Scientist: The target is an archaeal AraC effector-binding domain-containing protein, possibly just one domain of it, and the binder is an 82-residue minibinder.

Target: MAAAKLEKRKAVTLAYIEYVGSYGTIPFDKYIPRLYEWVKKQKKVMPGFYPICIYYSDPKSTPPEKCRTDVAITVKGKANPEGDIRMRKLPAMTVATLSHKGPASEYQKSYDILMQFVAKKGCVVTGPSMEIYAKKPEMVDGKMIIYAKIMFPVKKVTRKK

Starting binder: MSFTYGGRRYRIEIAAVRSGDDLFLRVRAIDVETGRLVLEEAFRAEGFTEAEVEESVEEIKNEPVREFSIELLLESALRRRQ

Folding the sequences together gives this model.
């Protein structure tokens, strides 16, 4: 299990589809291929093949059917939006990051570890959590094991008197 | 770069290529056992220099986190052909 760390990330452009619904039912298998097919139709867009999910809703206080997620790939270039496919820039930022290996039921433990790290580093979270999926989930002893890099955008706390 | 689908192993090739006057980022899946090209996806790179496309190819090849998206693209395309 990798330790938590701070990491600087460069600005990227995303092509994305917003999903409204339970975090347990995000249709990665449908949305990611749709994004690549859309990019293939463009003349001036290259895929970056860098999948990011951005989670906007706190599942403890948001009904599952109202949770919002952006399912994205990185791209280079420009194109017009089409249907539910949109483009945006994700700015350069510092993230606190932790690699998760395990079932989804253990995500809260990983998120708690990362939040403790953020506090220890004198930082605060400045935006929604993001996850990058390092490889396909695997079935191990009857459990679905997920490989995700969890990222919180952060900044150092600056105090003025 | 490789992946397994349907009990078979595939080698992934990513390259900047020209076809006539056009520049593309090309992704191929090659059946490792037979050596046959089974899938090719090409993304037109109009307005990019060859060096810019080559840089993107190297970024993709050197970023293991990006393999999952490539696998999803290729698995979907292979299923459509089945």
């Amino acid at each position: 299990m990798a330790a938590a760390k701070l990491e600087k990330r460069k600005a990227v452009t995303l092509a994305y589809i917003e999903y409204v619904g339970s975090y347990g039912t995000i249709p990665f298998d449908k949305y990611i291929p749709r994004l690549y097919e859309w990019v293939k139709k463009q003349k001036k867009v290259m895929p970056g093949f860098y999948p990011i999910c951005i989670y906007y809703s706190d599942p403890k206080s948001t009904p599952p059917e109202k949770c919002r997620t952006d399912v994205a790939i990185t791209v280079k270039g420009k194109a017009n939006p089409e249907g539910d496919i949109r483009m945006r820039k994700l700015p350069a930022m510092t993230v606190a990051t932790l690699s998760h290996k395990g079932p989804a039921s253990e995500y809260q433990k990983s998120y708690d570890i990362l939040m403790q790290f953020v506090a220890k580093k004198g930082c605060v979270v400045t935006g929604p959590s993001m996850e990058i999926y390092a490889k396909k989930p695997e079935m191990v002893d009857g459990k679905m094991i997920i490989y995700a890099k969890i990222m919180f955008p952060v900044k150092k706390v600056t105090r003025k008197k | 770069m490789s992946f397994t689908y349907g009990g078979r192993r595939y080698r992934i090739e990513i390259a900047a290529v020209r076809s006539g006057d056009d520049l593309f980022l090309r992704v191929r899946a090659i059946d490792v056992e037979t050596g046959r090209l089974v899938l090719e996806e090409a993304f037109r790179a109009e307005g990019f220099t060859e060096a810019e496309v080559e840089e993107s190819v190297e970024e993709i090849k050197n970023e293991p986190v990006r393999e999952f998206s490539i696998e999803l693209l290729l698995e979907s395309a292979l299923r459509r052909r089945q």

Where do they meet?

Colleague: The site spans a target helix bearing Ile32, Tyr36 and Lys40, the stretch from Lys43 to Pro51, Lys76, and the segment from Ile132 to Lys136. All the structures and binding outcomes here come from computation, not measurement.

Scientist: What does R66F do? Arg66, in the binder's second helix, rests against target Phe49.

Colleague: It is predicted to be neutral, so the starting design remains the current lead. Phenylalanine meets the same ring, suggesting that this contact needs no charge.

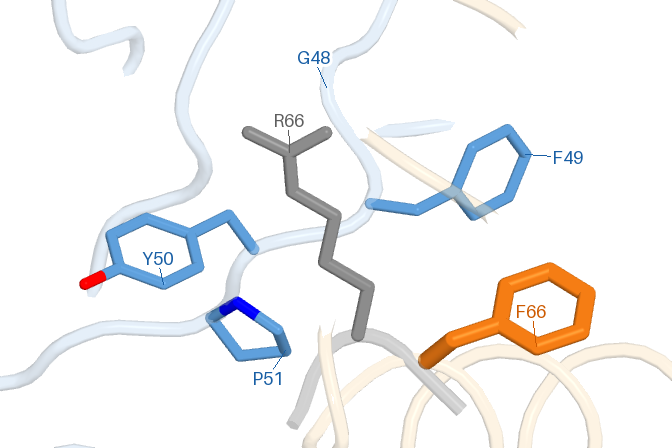
R66F near target Phe49 and Tyr50, with the old side chain gray, the new one orange and target residues blue. Throughout, dashed lines are the polar contacts of just the one model drawn; the text follows the consensus of the predictions, so the two can differ.

Scientist: And P64S? Pro64, early in that helix, only grazes target Ala134.

Colleague: The mutant ranks about the same and is not kept. Serine is just as peripheral, which probably explains why.

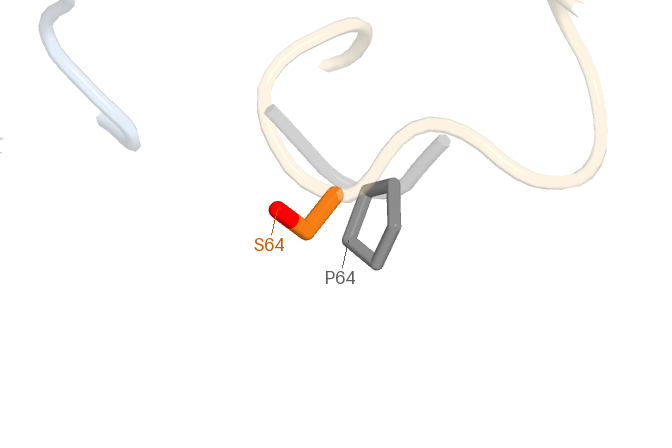
P64S, with no target residue near enough to be drawn.

Scientist: Take I60K+F68H. Ile60, in the first helix, touches target Phe49, while Phe68, in the second, lies along target Tyr133 and Lys135 to Pro137.

Colleague: That is expected to be a weaker binder. Lys60 hydrogen-bonds to the target backbone at Pro47 and Gly48, and His68 trades Pro137 for Pro51, while binder Ser56 loses its hydrogen bond to target Lys76. More polar side chains may suit these aromatic surroundings poorly, though either substitution could be responsible.

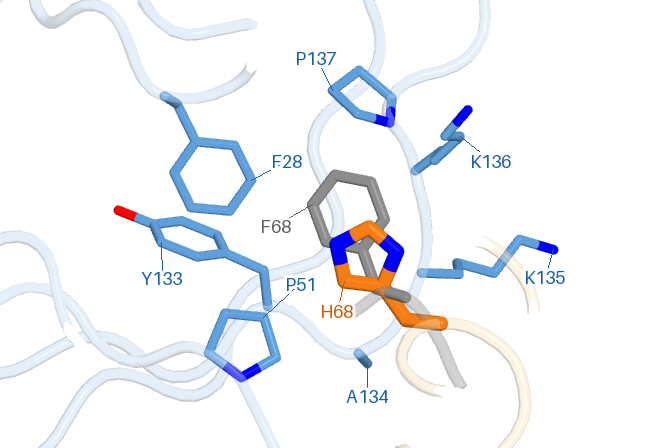
F68H beside target Pro51, Tyr133 and Lys136.

Scientist: What about E46G? Binder Glu46 sits in a loop against target Lys43 and Lys44, with a backbone hydrogen bond to Lys43.

Colleague: The modelled interaction gets stronger, and this becomes the current lead. The backbone bond survives, and binder Phe48 shifts from target Lys44 to Gly77. Glycine's flexibility may let the loop settle more comfortably.

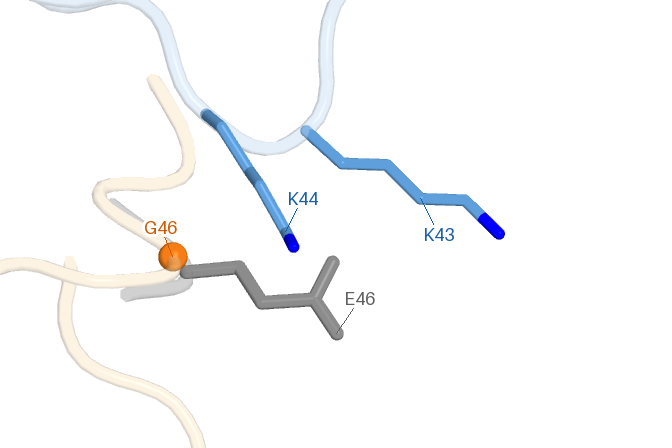
E46G next to target Lys43 and Lys44.

Scientist: Now L25D+R44E+S56T+R66Y. Strand residues Leu25 and Arg44 touch target Met46 and Lys43 respectively, Ser56 bonds to target Lys76, and Arg66 meets Phe49.

Colleague: It ranks far lower, and no reliable binding arrangement emerges, so new contacts can't be read. Putting a charge against hydrophobic Met46 is a plausible cause, but it isn't tested alone.

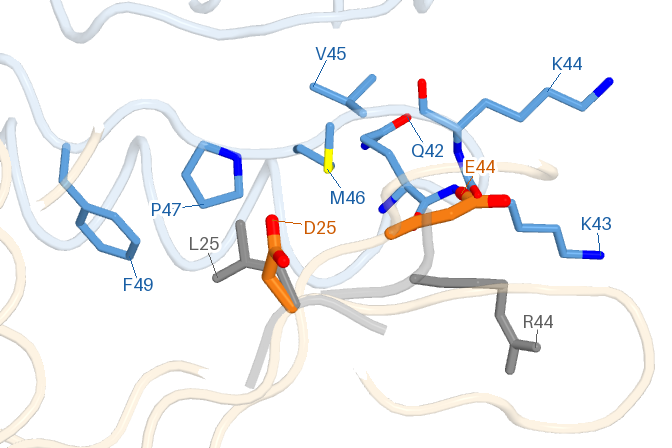
R44E and L25D laid onto the earlier design's pose, near target Lys43, Met46 and Phe49.

Scientist: How does F43Y+V65D fare? Phe43, on a binder strand, nestles among target Val39, Lys40, Pro47 and Phe49. Val65, in the second helix, touches target Tyr50, Ile132 and Ala134.

Colleague: The pair is predicted to be neutral, and the lead stays. Tyrosine preserves the ring's contacts. Asp65 loses Ala134 but forms a salt bridge with target Lys149, which may offset the cost of placing a charge there.

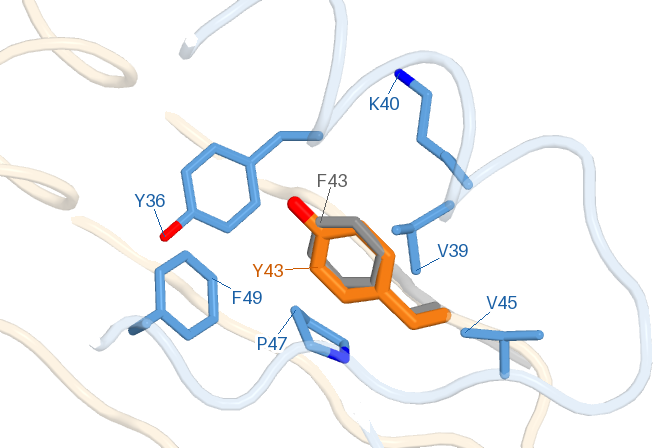
F43Y among target Tyr36, Val39, Lys40, Pro47 and Phe49.

Scientist: And E59Q+R66H? Glu59, in the first helix, forms a salt bridge with target Lys76, and Arg66 leans on Phe49.

Colleague: The modelled interaction is essentially unchanged, so neither is adopted. Gln59 has no lasting contact, while His66 touches target Phe49 and Tyr50. The salt bridge looks dispensable, unless histidine compensates for it.

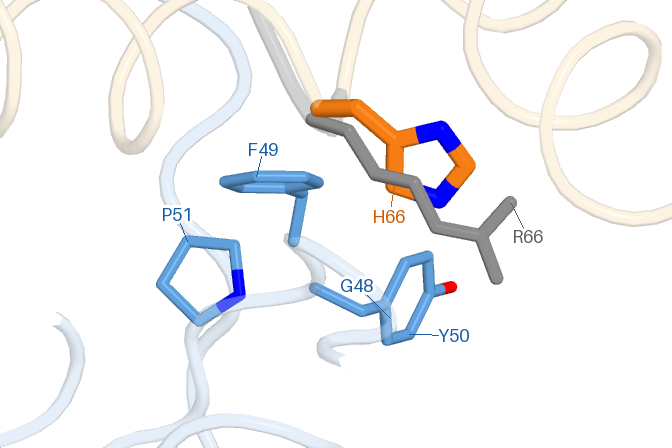
R66H beside target Phe49 and Tyr50.

Scientist: Consider L25R+R44F+S69V+E71D. Leu25 and Arg44 meet target Met46 and Lys43. In the second helix, Ser69 hydrogen-bonds to target Tyr36 and touches Phe49 and Pro51, while Glu71 brushes Lys136.

Colleague: This is expected to be a much weaker binder, and its placement on the target is uncertain. Position 25 again receives a charge, and valine removes the hydroxyl at 69. Either could matter, as could replacing Arg44, which both unplaceable mutants do.

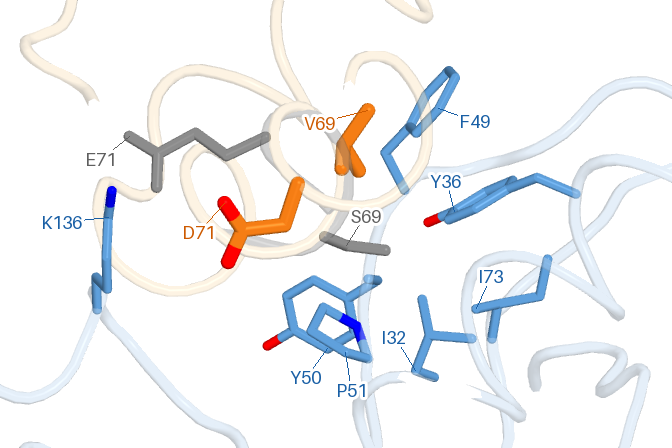
S69V and E71D laid onto the earlier design's pose, near target Tyr36, Phe49 and Lys136.

Scientist: What happens with F43I+V65L+R66S+S69I? Phe43 sits between target Val39, Lys40, Pro47 and Phe49, Val65 by Tyr50, Ile132 and Ala134, Arg66 on Phe49, and Ser69 bonds to Tyr36.

Colleague: The combination is predicted to be strongly deleterious. Ile43 keeps only target Lys40 and Pro47, and Leu65 hardly reaches the target. Ser66 makes a backbone bond with Phe49, and Ile69 fits against Tyr36 without a hydrogen bond. Losing the ring at 43 or the hydroxyl at 69 may be the cost.

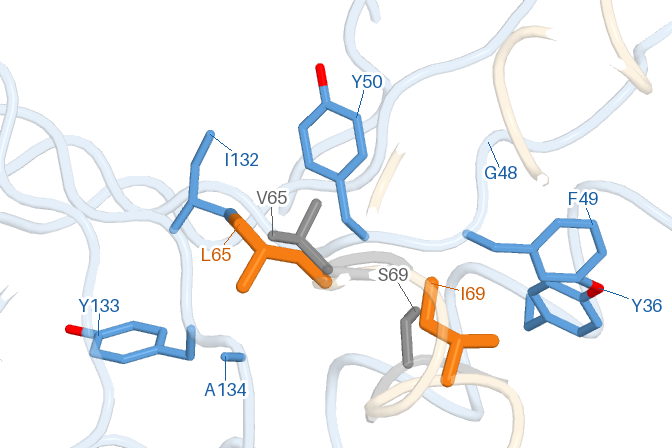
S69I and V65L near target Tyr36, Phe49, Tyr50 and Ala134.

Scientist: What about L72R? Leu72, in the second helix, lies against target Phe28 and Ile32.

Colleague: It ranks level with the current lead and is set aside. Arginine forms a salt bridge with target Asp29, apparently a fair exchange for the hydrophobic contacts.

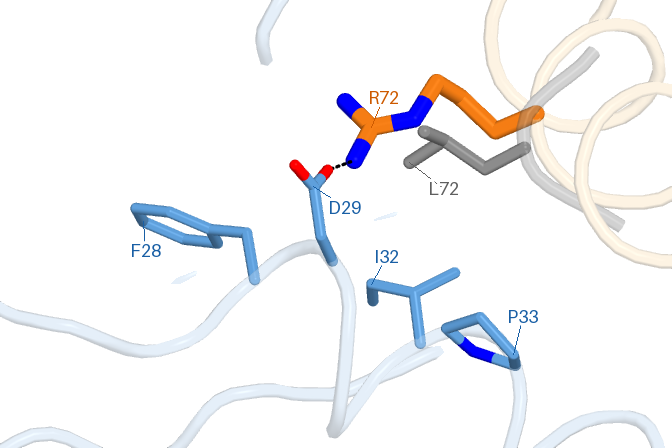
L72R near target Phe28, Asp29 and Ile32.

Scientist: And V27L, where a valine on a binder strand touches target Phe49?

Colleague: The prediction is neutral, so valine stays. Leucine touches the same ring, and its extra carbon seems to add nothing.

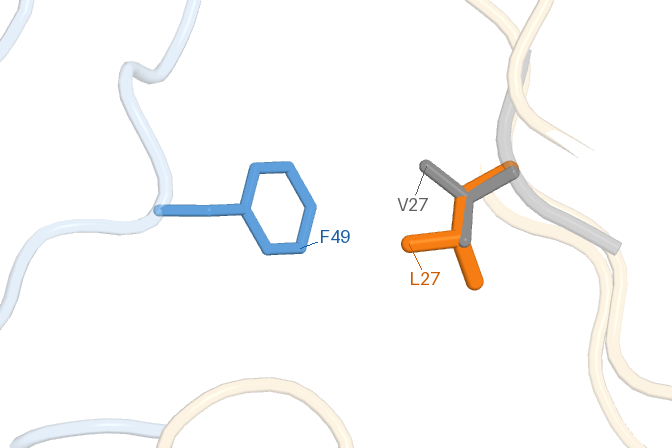
V27L against target Phe49.

Scientist: Take S56A+I60H+L72Y+R80K. Ser56 bonds to target Lys76, Ile60 touches Gly48 and Phe49, and Leu72 meets Phe28 and Ile32. Arg80, late in the second helix, pairs with target Glu37.

Colleague: The modelled interaction gets weaker. Ala56 touches target Met46 and Lys76 without a hydrogen bond, and Lys80 loses the salt bridge. His60 keeps its neighbours, while Tyr72 adds Asp29 and Lys136. The lost polar bonds may outweigh that extra contact, or position 60 may prefer a hydrophobic residue.

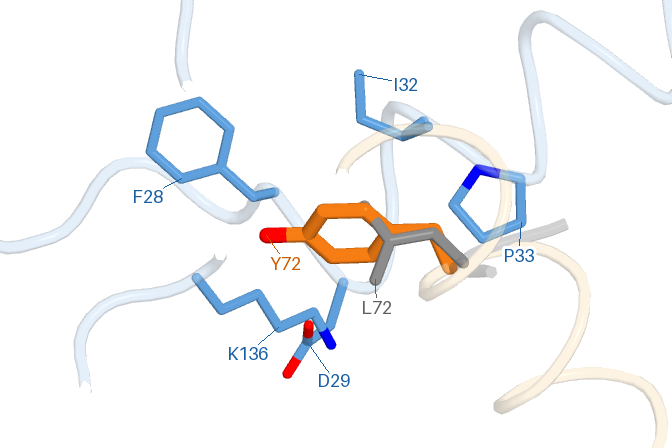
L72Y among target Phe28, Asp29, Ile32 and Lys136.

Scientist: How about S56Q+V65A+S69T+E71Q? Ser56 and Ser69 hydrogen-bond to target Lys76 and Tyr36 respectively, Val65 touches Tyr50, Ile132 and Ala134, and Glu71 skims Lys136.

Colleague: This is expected to be a stronger binder and becomes the current lead. Gln56 keeps the Lys76 bond, adds one to the backbone of target Pro47 and lies against Met46. Thr69 retains the Tyr36 bond, Ala65 touches only Ala134, and Gln71 settles on Lys136. Glutamine's longer reach at 56 is an attractive explanation, but the credit belongs to the group.

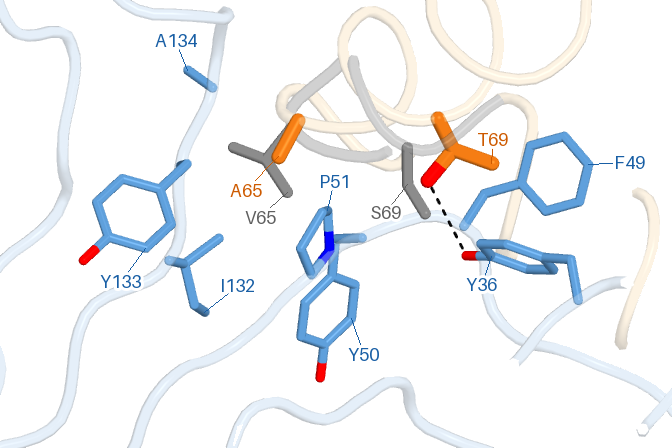
S69T and V65A near target Tyr36, Phe49 and Ala134.

Scientist: Then E41M+A42P, on a binder strand? Glu41 forms a salt bridge with target Lys40 but sits close to Glu37, and Ala42 just reaches Lys40.

Colleague: The pair is predicted to be beneficial and is carried forward. Met41 lies against target Tyr36 and Lys40, Pro42 touches Lys40, and binder Phe43 gains Tyr36 and Phe49. Relieving repulsion from Glu37 and adding nonpolar contact probably outweigh losing the salt bridge and Thr69's bond to Tyr36.

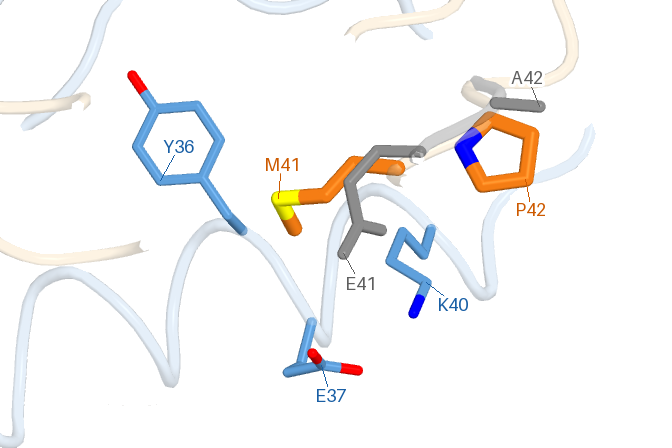
E41M and A42P beside target Tyr36, Glu37 and Lys40.

Scientist: What does V27L+R66A do here? Val27 touches target Phe49, which Arg66 now only brushes.

Colleague: The ranking holds steady, and the lead is unchanged. Leu27 keeps the contact and Ala66 stays marginal, further suggesting that arginine contributes little there.

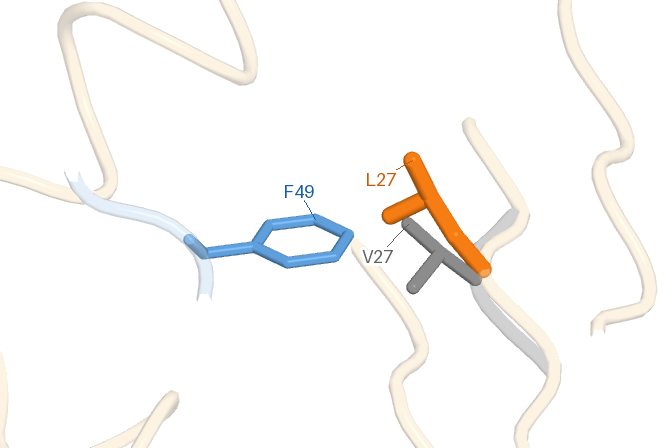
V27L next to target Phe49.

Scientist: And F43L+P64W+E67L+F68Y? Phe43 contacts target Tyr36, Val39, Lys40, Pro47 and Phe49, and Phe68 contacts Phe28, Pro51, Tyr133, Lys135 and Lys136. Pro64 and Glu67, in the second helix, graze target Ala134, with Glu67 also near Lys135.

Colleague: The modelled interaction gets much weaker. Leu43 loses target Tyr36 and Phe49, and Tyr68 loses Phe28 and Pro51. Trp64 finds no steady partner, and Leu67 remains peripheral. Poorer packing at both phenylalanine positions is the likeliest reason, though neither is isolated.

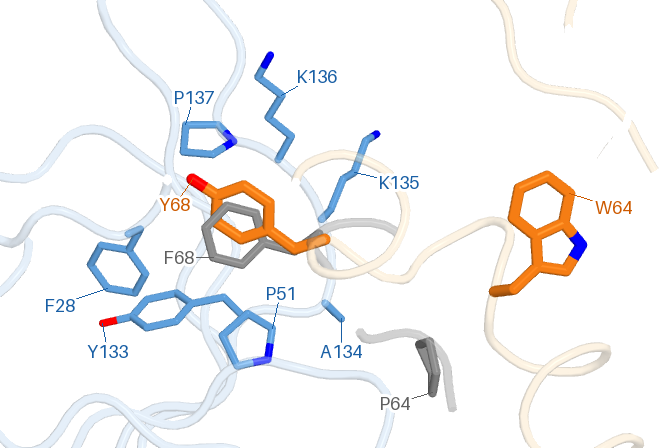
F68Y and P64W, with target Phe28, Pro51, Tyr133 and Lys136.

Scientist: What about E67K alone, given that light contact with target Ala134 and Lys135?

Colleague: It is predicted to be neutral and isn't retained. Lys67 lies against target Lys135 despite their like charges, perhaps because solvent screens them at this edge.

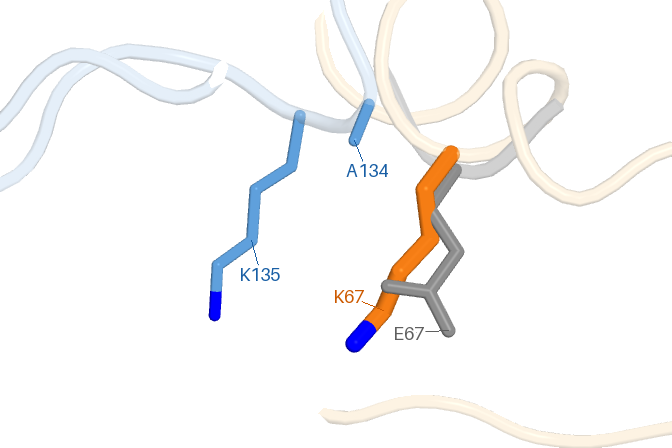
E67K beside target Ala134 and Lys135.

Scientist: And E50L+E67Q? Glu50, in the binder's first helix, has no lasting target contact, and Glu67 skims Ala134 and Lys135.

Colleague: The mutant ranks far lower. Neither new residue holds a contact. Elsewhere, binder Met41 loses target Tyr36 and Lys40 and Phe68 loses Pro51, while Arg66 gains contacts around Phe49. The substituted residues' own contacts don't explain so large a drop, so the effect may be indirect.

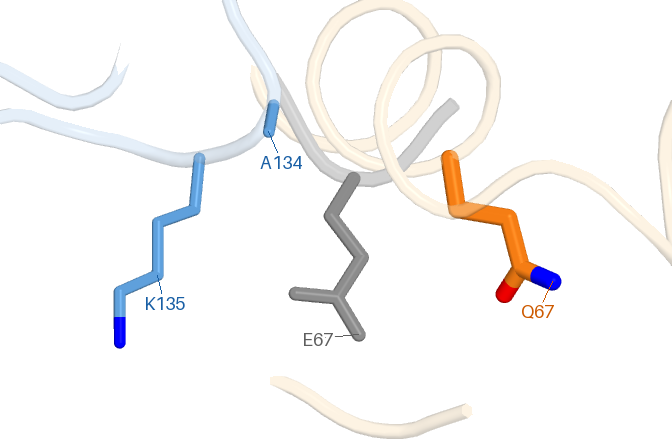
E67Q near target Ala134 and Lys135.

Scientist: Which design comes out best overall?

Colleague: The one carrying E41M+A42P+E46G+S56Q+V65A+S69T+E71Q. It ranks far higher than the start, and its interface is predicted with confidence.

Final binder: MSFTYGGRRYRIEIAAVRSGDDLFLRVRAIDVETGRLVLEMPFRAGGFTEAEVEEQVEEIKNEPAREFTIQLLLESALRRRQ

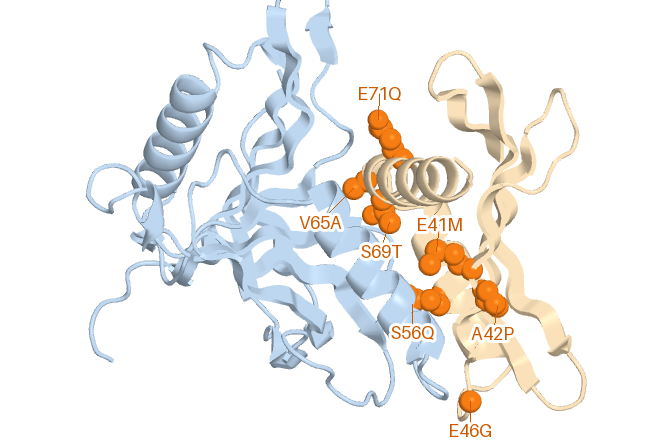
The final complex, with the target pale blue, the binder pale orange and side chains that differ from the start as orange spheres.

Scientist: So what does this target want from a binder?

Colleague: The predictions favor hydrophobic cover for target Tyr36, Met46 and Phe49, supplied by binder Leu25, Val27, Met41, Ile60 and an aromatic ring at 43, with Phe68 reaching target Pro51 and Tyr133. They also favor glycine in the loop at binder position 46, proline at 42 alongside Met41, glutamine at 56 to bond with target Pro47 and Lys76, and a small hydroxyl-bearing residue at 69. Binder positions 66 and 72 tolerate some variety.

They argue against a charge at binder position 25, replacing Arg44, Ile60 or Phe68, aliphatic residues at 43 or 69, and assuming that a residue away from the interface, like Glu50, is free to change. Those cautions all come from combined substitutions, so each is an inference.